A phenylalanine on a helix of the target, a RelE/ParE family toxin from a Bacteroidota type II toxin-antitoxin system, lies within reach of all three binding loops of the nanobody studied here. The site around it combines helical surface with a β-strand. Every structure and binding effect described here comes from a model's prediction, and none is an experimental result.

Target sequence: MKREVVITPLAFYEIENLFEFLVLKWNHKVKTKFSNKLNDIINLIADDPEMFPVSNKSRRIRKCVISKQSILFYKFNDKHIVILSLFDTRQDPNKINKIK

Starting nanobody: QVQLVESGGGLVQTGDSLRLSCAASGRTSSIGSLGWFRQAPGKERELVAAIIRLVGTTYYADFAKGRFTISRDNAKNMLYLRMSSLKPEDTAVYYCAASVENRLRRNPDDYDYWGQGTQVTVSS

Structure prediction before any mutation:
């Protein structure tokens, strides 16, 4: 049975802020291109949730590099794919420890 | 609150294509996900497809895969369902639905707002 995709409040906030930043700094085309890439990756995760590596801090949390500036963190179970965070790689790496 | 109004239904022939539209109004920024459901006479309402508004991630019921495409236009507050290769078993009332949660919801009970529905009839 195909898993449901869930976006956490943290991930939603981070994605919304990034989209807003991309539109303000660049344009809607740049935001749309990134959004399409993100959507493609979420679809890949839904098809094969184990294809991306586990994170350094948890065997249940996996990570996918979206771009030089963005890492997507997620977890899954039999029923759900949970998008935990879209992390800006220029932030302090110790902030990753707060992703649940 | 959110209001949803479907349009684009009608009578078509087997093999035809049809595009359904759903206009959202009100507090549309509160919408996390959107879906199309259908209900044939004597049957339970069933999911056709769902989409997460922010990112555009989709889910399709098995009968819809390869034939139906869900999409949205956030600037216009529109949800669409493009249906192709229509069959008599696709005959149903089609409903637009919205949830405040950022989840691909498959159960009708998980949706907060509903349209009135639009009839699609596929003749042989």
């Amino acid at each position: 049975m195909k898993r449901e995709v869930v976006i956490t409040p943290l991930a939603f906030y981070e994605i919304e802020n990034l989209f807003e930043f991309l539109v303000l700094k660049w344009n809607h085309k740049v935001k749309t291109k990134f959004s399409n890439k993100l959507n493609d990756i979420i679809n890949l995760i839904a098809d094969d949730p184990e294809m991306f590596p586990v994170s350094n801090k948890s065997r249940r949390i996996r990570k996918c590099v979206i771009s030089k500036q963005s890492i997507l963190f997620y977890k899954f179970n039999d029923k759900h794919i949970v998008i935990l965070s879209l992390f800006d790689t220029r932030q302090d790496p110790n902030k990753i420890n707060k992703i649940k | 609150q959110v209001q949803l109004v479907e349009s684009g239904g009608g009578l078509v022939q087997t093999g035809d294509s049809l595009r359904l539209s759903c206009a959202a109004s009100g507090r549309t920024s509160s919408i996390g996900s959107l879906g199309w459901f259908r209900q044939a006479p004597g049957k339970e309402r069933e999911l056709v497809a769902a989409i997460i508004r922010l990112v555009g991630t989709t889910y399709y019921a098995d009968f819809a895969k390869g034939r139906f495409t869900i999409s949205r236009d956030n600037a216009k507050n529109m949800l669409y369902l493009r249906m192709s290769s229509l069959k008599p078993e696709d005959t149903a009332v089609y409903y637009c639905a919205a949830s405040v949660e950022n989840r691909l919801r498959r159960n009708p009970d998980d949706y907060d707002y509903w349209g009135q529905g639009t009839q699609v009839t596929v003749s042989s």

Residues are numbered sequentially along each chain, without an antibody numbering scheme, which makes that phenylalanine F12. In the starting design, the first lead, binder CDR2 covers target V5, I7, F12, I15 and F19 and hydrogen-bonds to N39. In CDR3, N102 and L104 pair their backbones with target I7 and V5, while R103 forms a salt bridge with target E4.

The first candidate combines I52V and V55Q in CDR2 and is predicted to bind more weakly. In the lead, binder I52 rests on target V5 and I7, and binder V55 on I7 and I15. The candidate has no reliable pose. Shortening one side chain and making the other polar may both weaken this hydrophobic patch, but their effects cannot be separated.

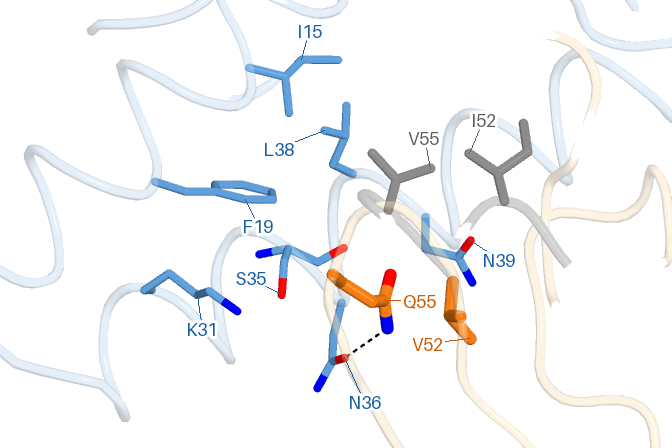
V55Q and I52V with target residues including I15, F19 and L38, showing old side chains in gray, new ones in orange and the target's residues in blue. Here and below, any dashes link polar atoms that lie close in one sampled model; the text counts only contacts that most of the models share.

N102V, alone in CDR3, also gives weaker predicted binding. The asparagine lies against target F12 and shares a backbone hydrogen bond with I7, whereas the valine variant cannot be placed with confidence. Branching close to the main chain may interfere with that pairing.

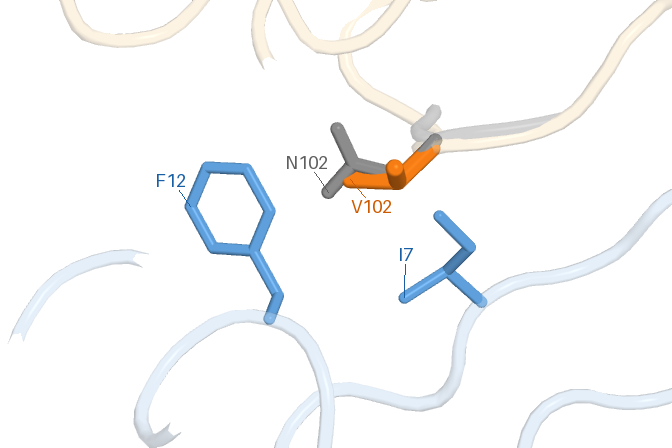
N102V beside target I7 and F12.

With L54V in CDR2 and N102G in CDR3, the nanobody is predicted to bind more tightly, and this candidate becomes the current lead. Binder V54 keeps target F12 and I15 but trades F19 for E16. Glycine gives up the F12 contact and preserves the backbone bond to I7. Nearby, binder R53 now meets F12 and forms a salt bridge with E16, and binder V55 reaches target L38. The smaller residues may let their neighbors settle closer, though neither can be credited alone.

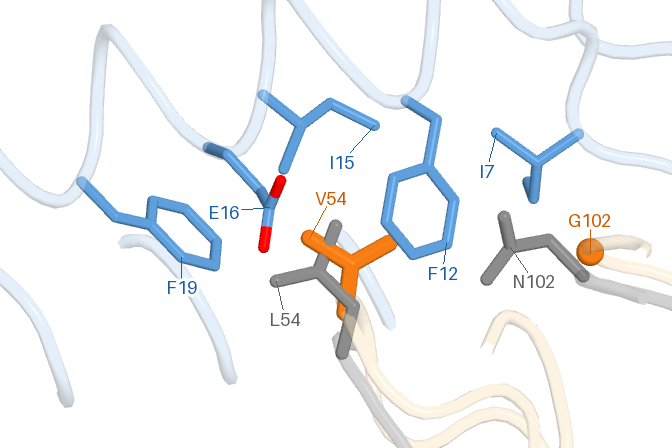
L54V and N102G among target I7, F12, I15, E16 and F19.

Pairing G32H in CDR1 with T57S in CDR2 makes predicted binding much weaker. Binder G32 only grazes target F12, while T57 makes hydrogen bonds to target N39, including one through the backbone. No dependable pose emerges, so it is unclear whether the added ring or the lost methyl group does the damage.

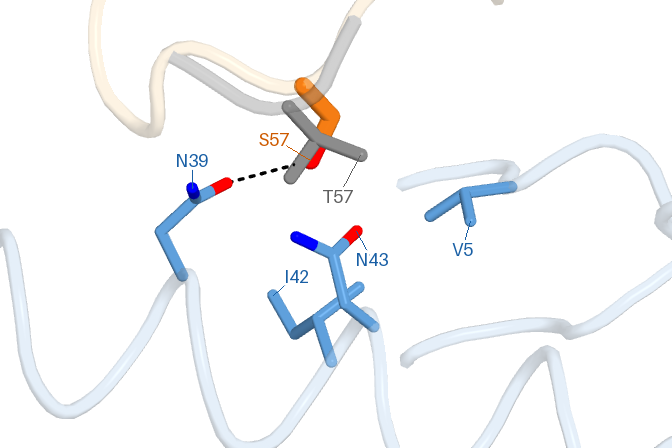
T57S with target V5, N39, I42 and N43.

The single replacement T57I is predicted to tighten binding and is carried forward. The hydrogen bonds to target N39 disappear, as does the contact between binder V55 and target L38, but isoleucine now lies against target I42. Nonpolar burial seems to be worth more here than the polar bonds, which must compete with water.

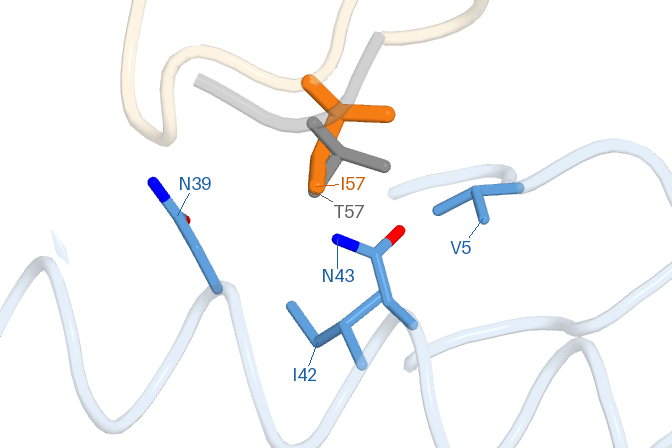
T57I near target V5, N39, I42 and N43.

A candidate carrying R53K in CDR2 and G102E in CDR3 is predicted to bind far more weakly. In the current lead, R53 engages target F12 and E16, and G102 pairs with I7. The model finds no convincing arrangement for the variant. Lysine retains the charge but lacks arginine's flat guanidinium group, and glutamate would bring a charge toward nonpolar surface, so either could be responsible.

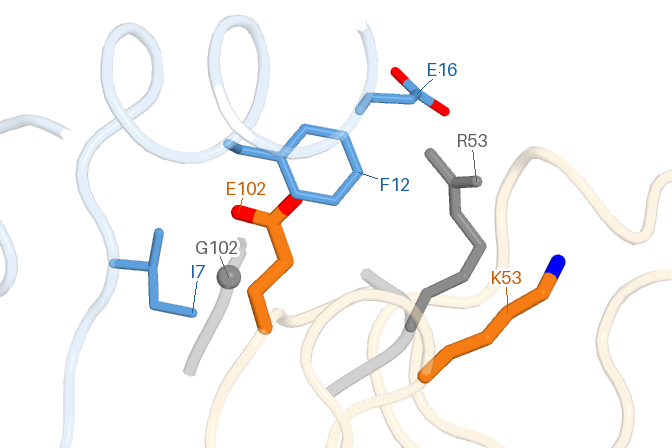
G102E and R53K with target I7, F12 and E16.

For I52F by itself, the prediction is much weaker binding. The isoleucine sits on target V5 and I7, and the phenylalanine variant has no trustworthy pose to compare. The ring seems poorly accommodated in this particular sequence background.

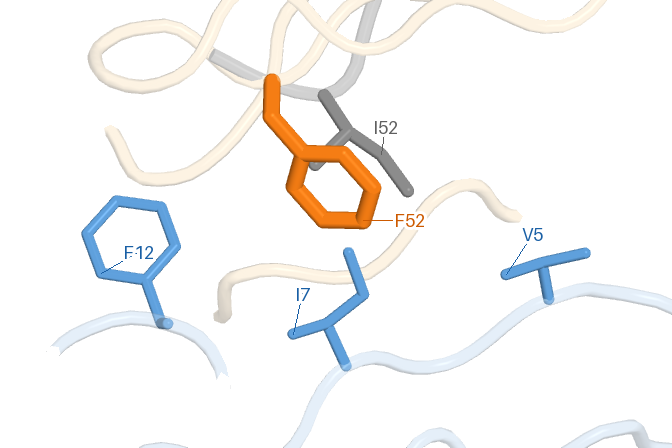
I52F alongside target V5, I7 and F12.

G56S, in CDR2, yields a candidate that is predicted to bind more tightly and takes over as the current lead. Where glycine only brushes target N39, serine makes a backbone hydrogen bond to it, and binder V55 regains target L38. Because the bond uses the backbone, the benefit may come from serine restricting a flexible loop to a useful shape.

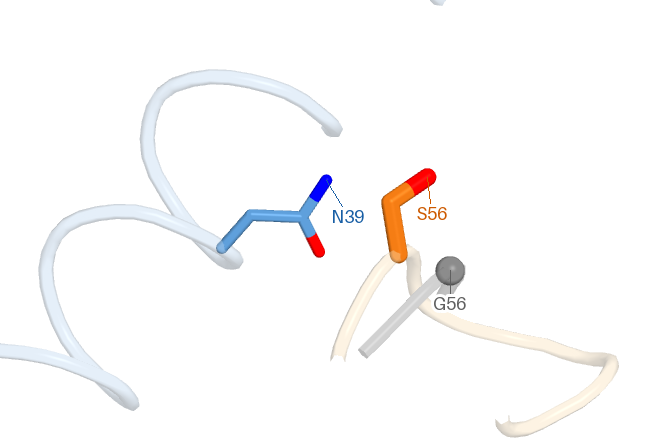
G56S next to target N39.

I31V in CDR1 is then combined with I52F, and predicted binding tightens, so both are kept. Binder position 31 only skims target F12 before and after. I52, which in this lead contacts just target I7, gives way to a ring spanning V5 and I7. The same ring fared badly on its own earlier, and S56, V31 or both may now make it acceptable, although the contacts do not show how. A replacement's value can depend on the sequence that receives it.

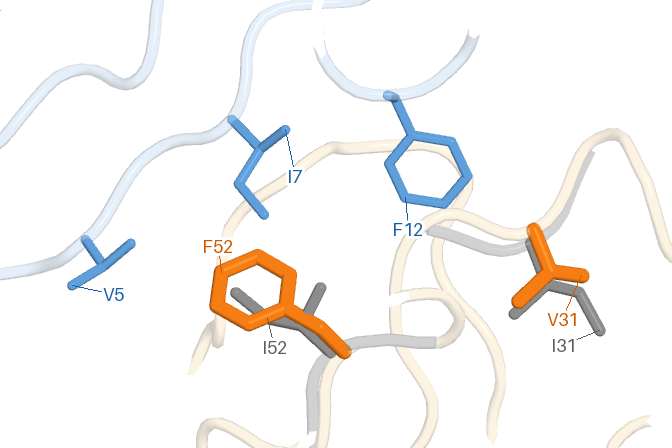
I52F and I31V with target V5, I7 and F12.

The CDR2 pair F52L and R53V is predicted to bind far more weakly than the current lead. It removes both the ring over target V5 and I7 and the arginine serving F12 and E16, leaving no credible pose. Valine cannot form the salt bridge, which is a plausible cost, but leucine may also fill its space less well.

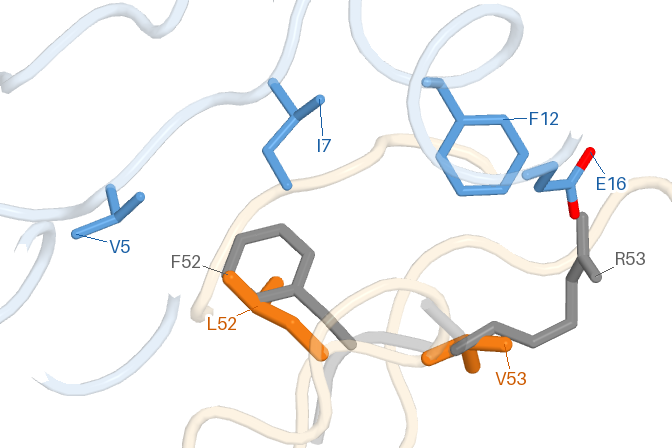
F52L and R53V beside target V5, I7, F12 and E16.

G32D with V54I leaves predicted binding essentially unchanged, and neither is adopted. Aspartate makes fuller contact with target F12 than glycine does, and isoleucine adds target F19 to the F12, I15 and E16 that valine already touches. The extra contact brings no clear gain, perhaps because partly burying a carboxylate offsets it.

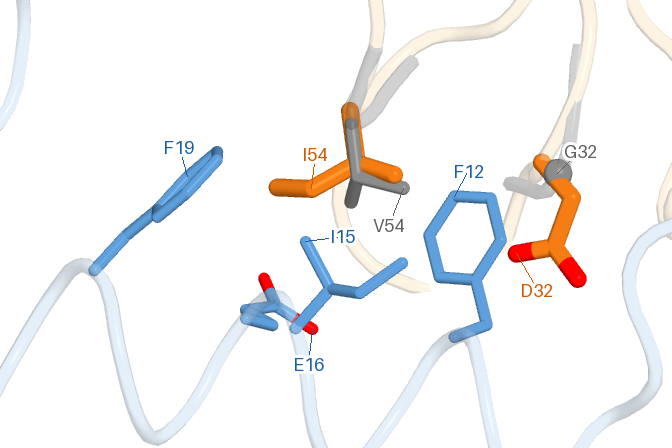
V54I and G32D among target F12, I15, E16 and F19.

Much weaker binding is predicted for R53G together with V54M. Glycine deletes the side chain that meets target F12 and E16, while methionine puts a long, flexible chain where valine fits against F12, I15 and E16. The candidate's placement is uncertain. This is another large loss involving binder R53, though each has included a second replacement.

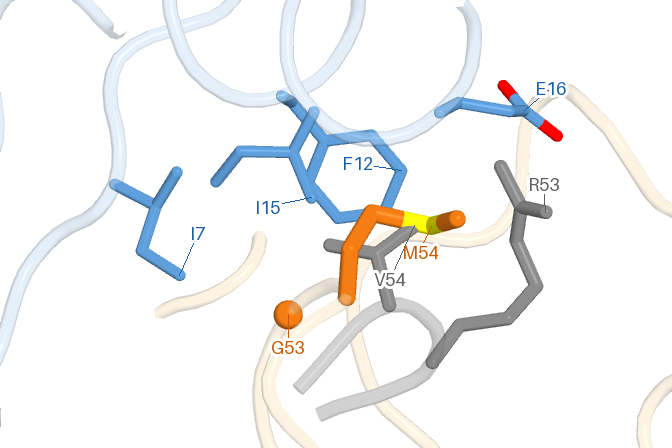
V54M and R53G, laid onto the earlier design's pose, with target I7, F12, I15 and E16.

The candidate with G32R and V54L is predicted to bind more tightly and becomes the current lead. Binder R32 lies against target P9 and F12, where glycine offers almost nothing, and the restored L54 touches the same residues as valine. Binder F52 also gains F12, while R53 loses it and V55 leaves target I15. Arginine's long side chain suits the proline and phenyl rings and may explain the gain, but leucine's share is not isolated.

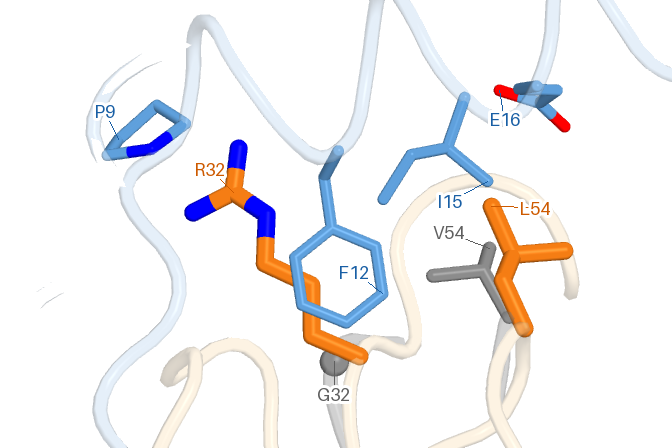
V54L and G32R with target P9, F12, I15 and E16.

Introducing S56T and G102V weakens predicted binding greatly. Threonine keeps the backbone bond to target N39 and adds another hydrogen bond to it. Valine touches target F12, but the backbone pairing with I7 is lost, and binder R32 leaves target P9. Since valine at 102 was also unfavorable alone, disrupted pairing is the likelier cause.

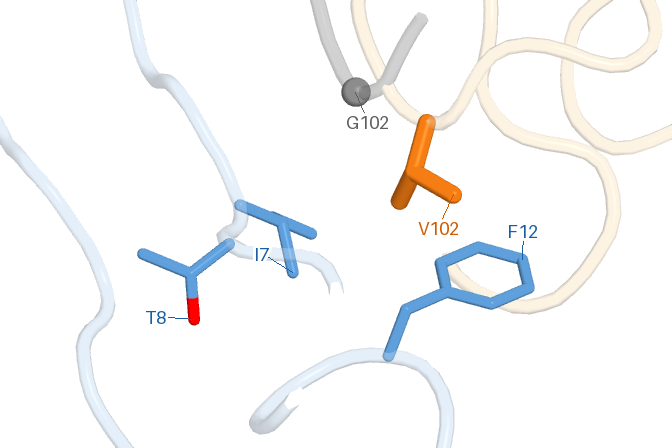
G102V beside target I7, T8 and F12.

With G102H and L104G, both in CDR3, the nanobody is predicted to bind much more weakly. Histidine contacts target P9 and F12 in place of the backbone bond to I7. Binder L104, by now only glancing off target E4, becomes a glycine with no persistent contact. The pose shifts, separating binder R32 from P9 and V55 from L38, and breaking the salt bridge between R103 and E4. Histidine may displace R32, and the glycine may loosen the loop.

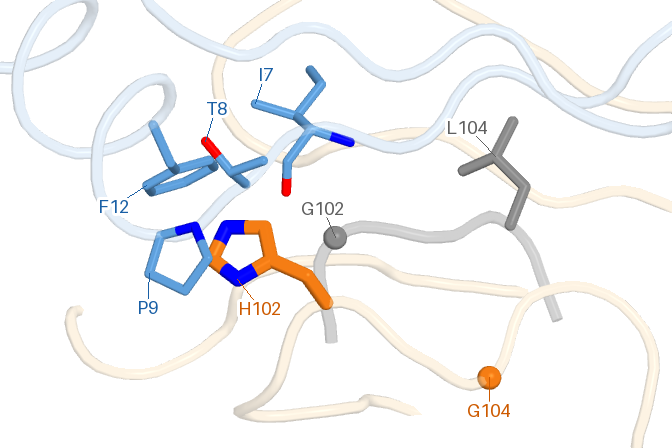
G102H and L104G with target I7, T8, P9 and F12.

L54S in CDR2 and R103Q in CDR3 together give far weaker predicted binding. In the lead, L54 covers target F12, I15 and E16, and R103 bridges to E4 while resting on V6. The variant has no well-defined pose. Reduced hydrophobic cover and the missing positive charge are both reasonable explanations.

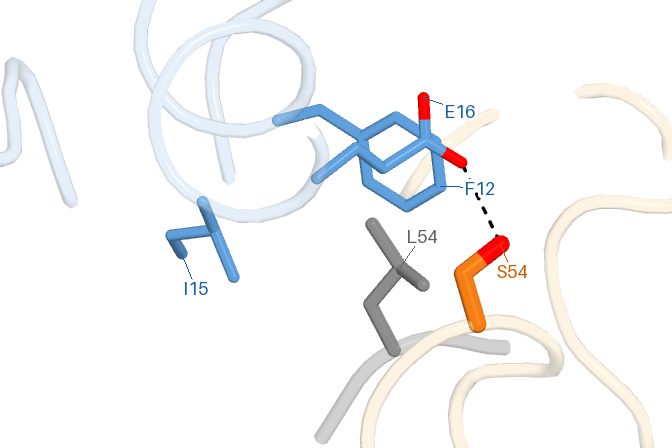
L54S near target F12, I15 and E16.

The best design overall is the lead established by G32R and V54L. It differs from the start by I31V, G32R, I52F, G56S, T57I and N102G, with position 54 back at leucine. Its interface is modelled with confidence, and it is predicted to bind far more tightly than the starting nanobody.

Final nanobody: QVQLVESGGGLVQTGDSLRLSCAASGRTSSVRSLGWFRQAPGKERELVAAIFRLVSITYYADFAKGRFTISRDNAKNMLYLRMSSLKPEDTAVYYCAASVEGRLRRNPDDYDYWGQGTQVTVSS

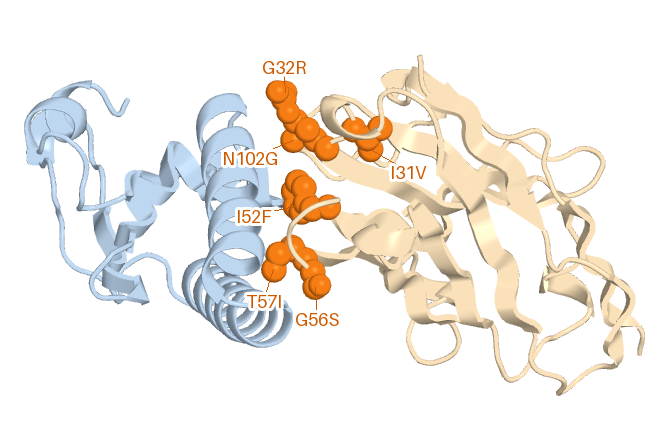
The whole final complex, with the target pale blue, the binder pale orange and the side chains that differ from the start as orange spheres.

Against this target, the predictions favor a binder that surrounds F12 and covers the adjoining nonpolar surface. In the best design, that means a long arginine at 32 over target P9 and F12, an aromatic ring at 52 over V5, I7 and F12, and aliphatic side chains at 54, 55 and 57, reaching I15, L38 and I42 respectively. Position 54 appears to accept leucine, valine or isoleucine, whereas the ring at 52 is favored only in designs that also carry S56 and V31.

Around that core, the predictions favor arginines at binder positions 53 and 103 facing target E16 and E4, serine at 56 for the backbone bond to N39, and glycine at 102 for pairing with I7. They argue against branched, bulky or charged residues at 102 and, on the less direct evidence of paired replacements, against removing either salt bridge or making 54 or 55 polar. Extra contact with target F12 does not appear to repay the loss of backbone pairing with the strand.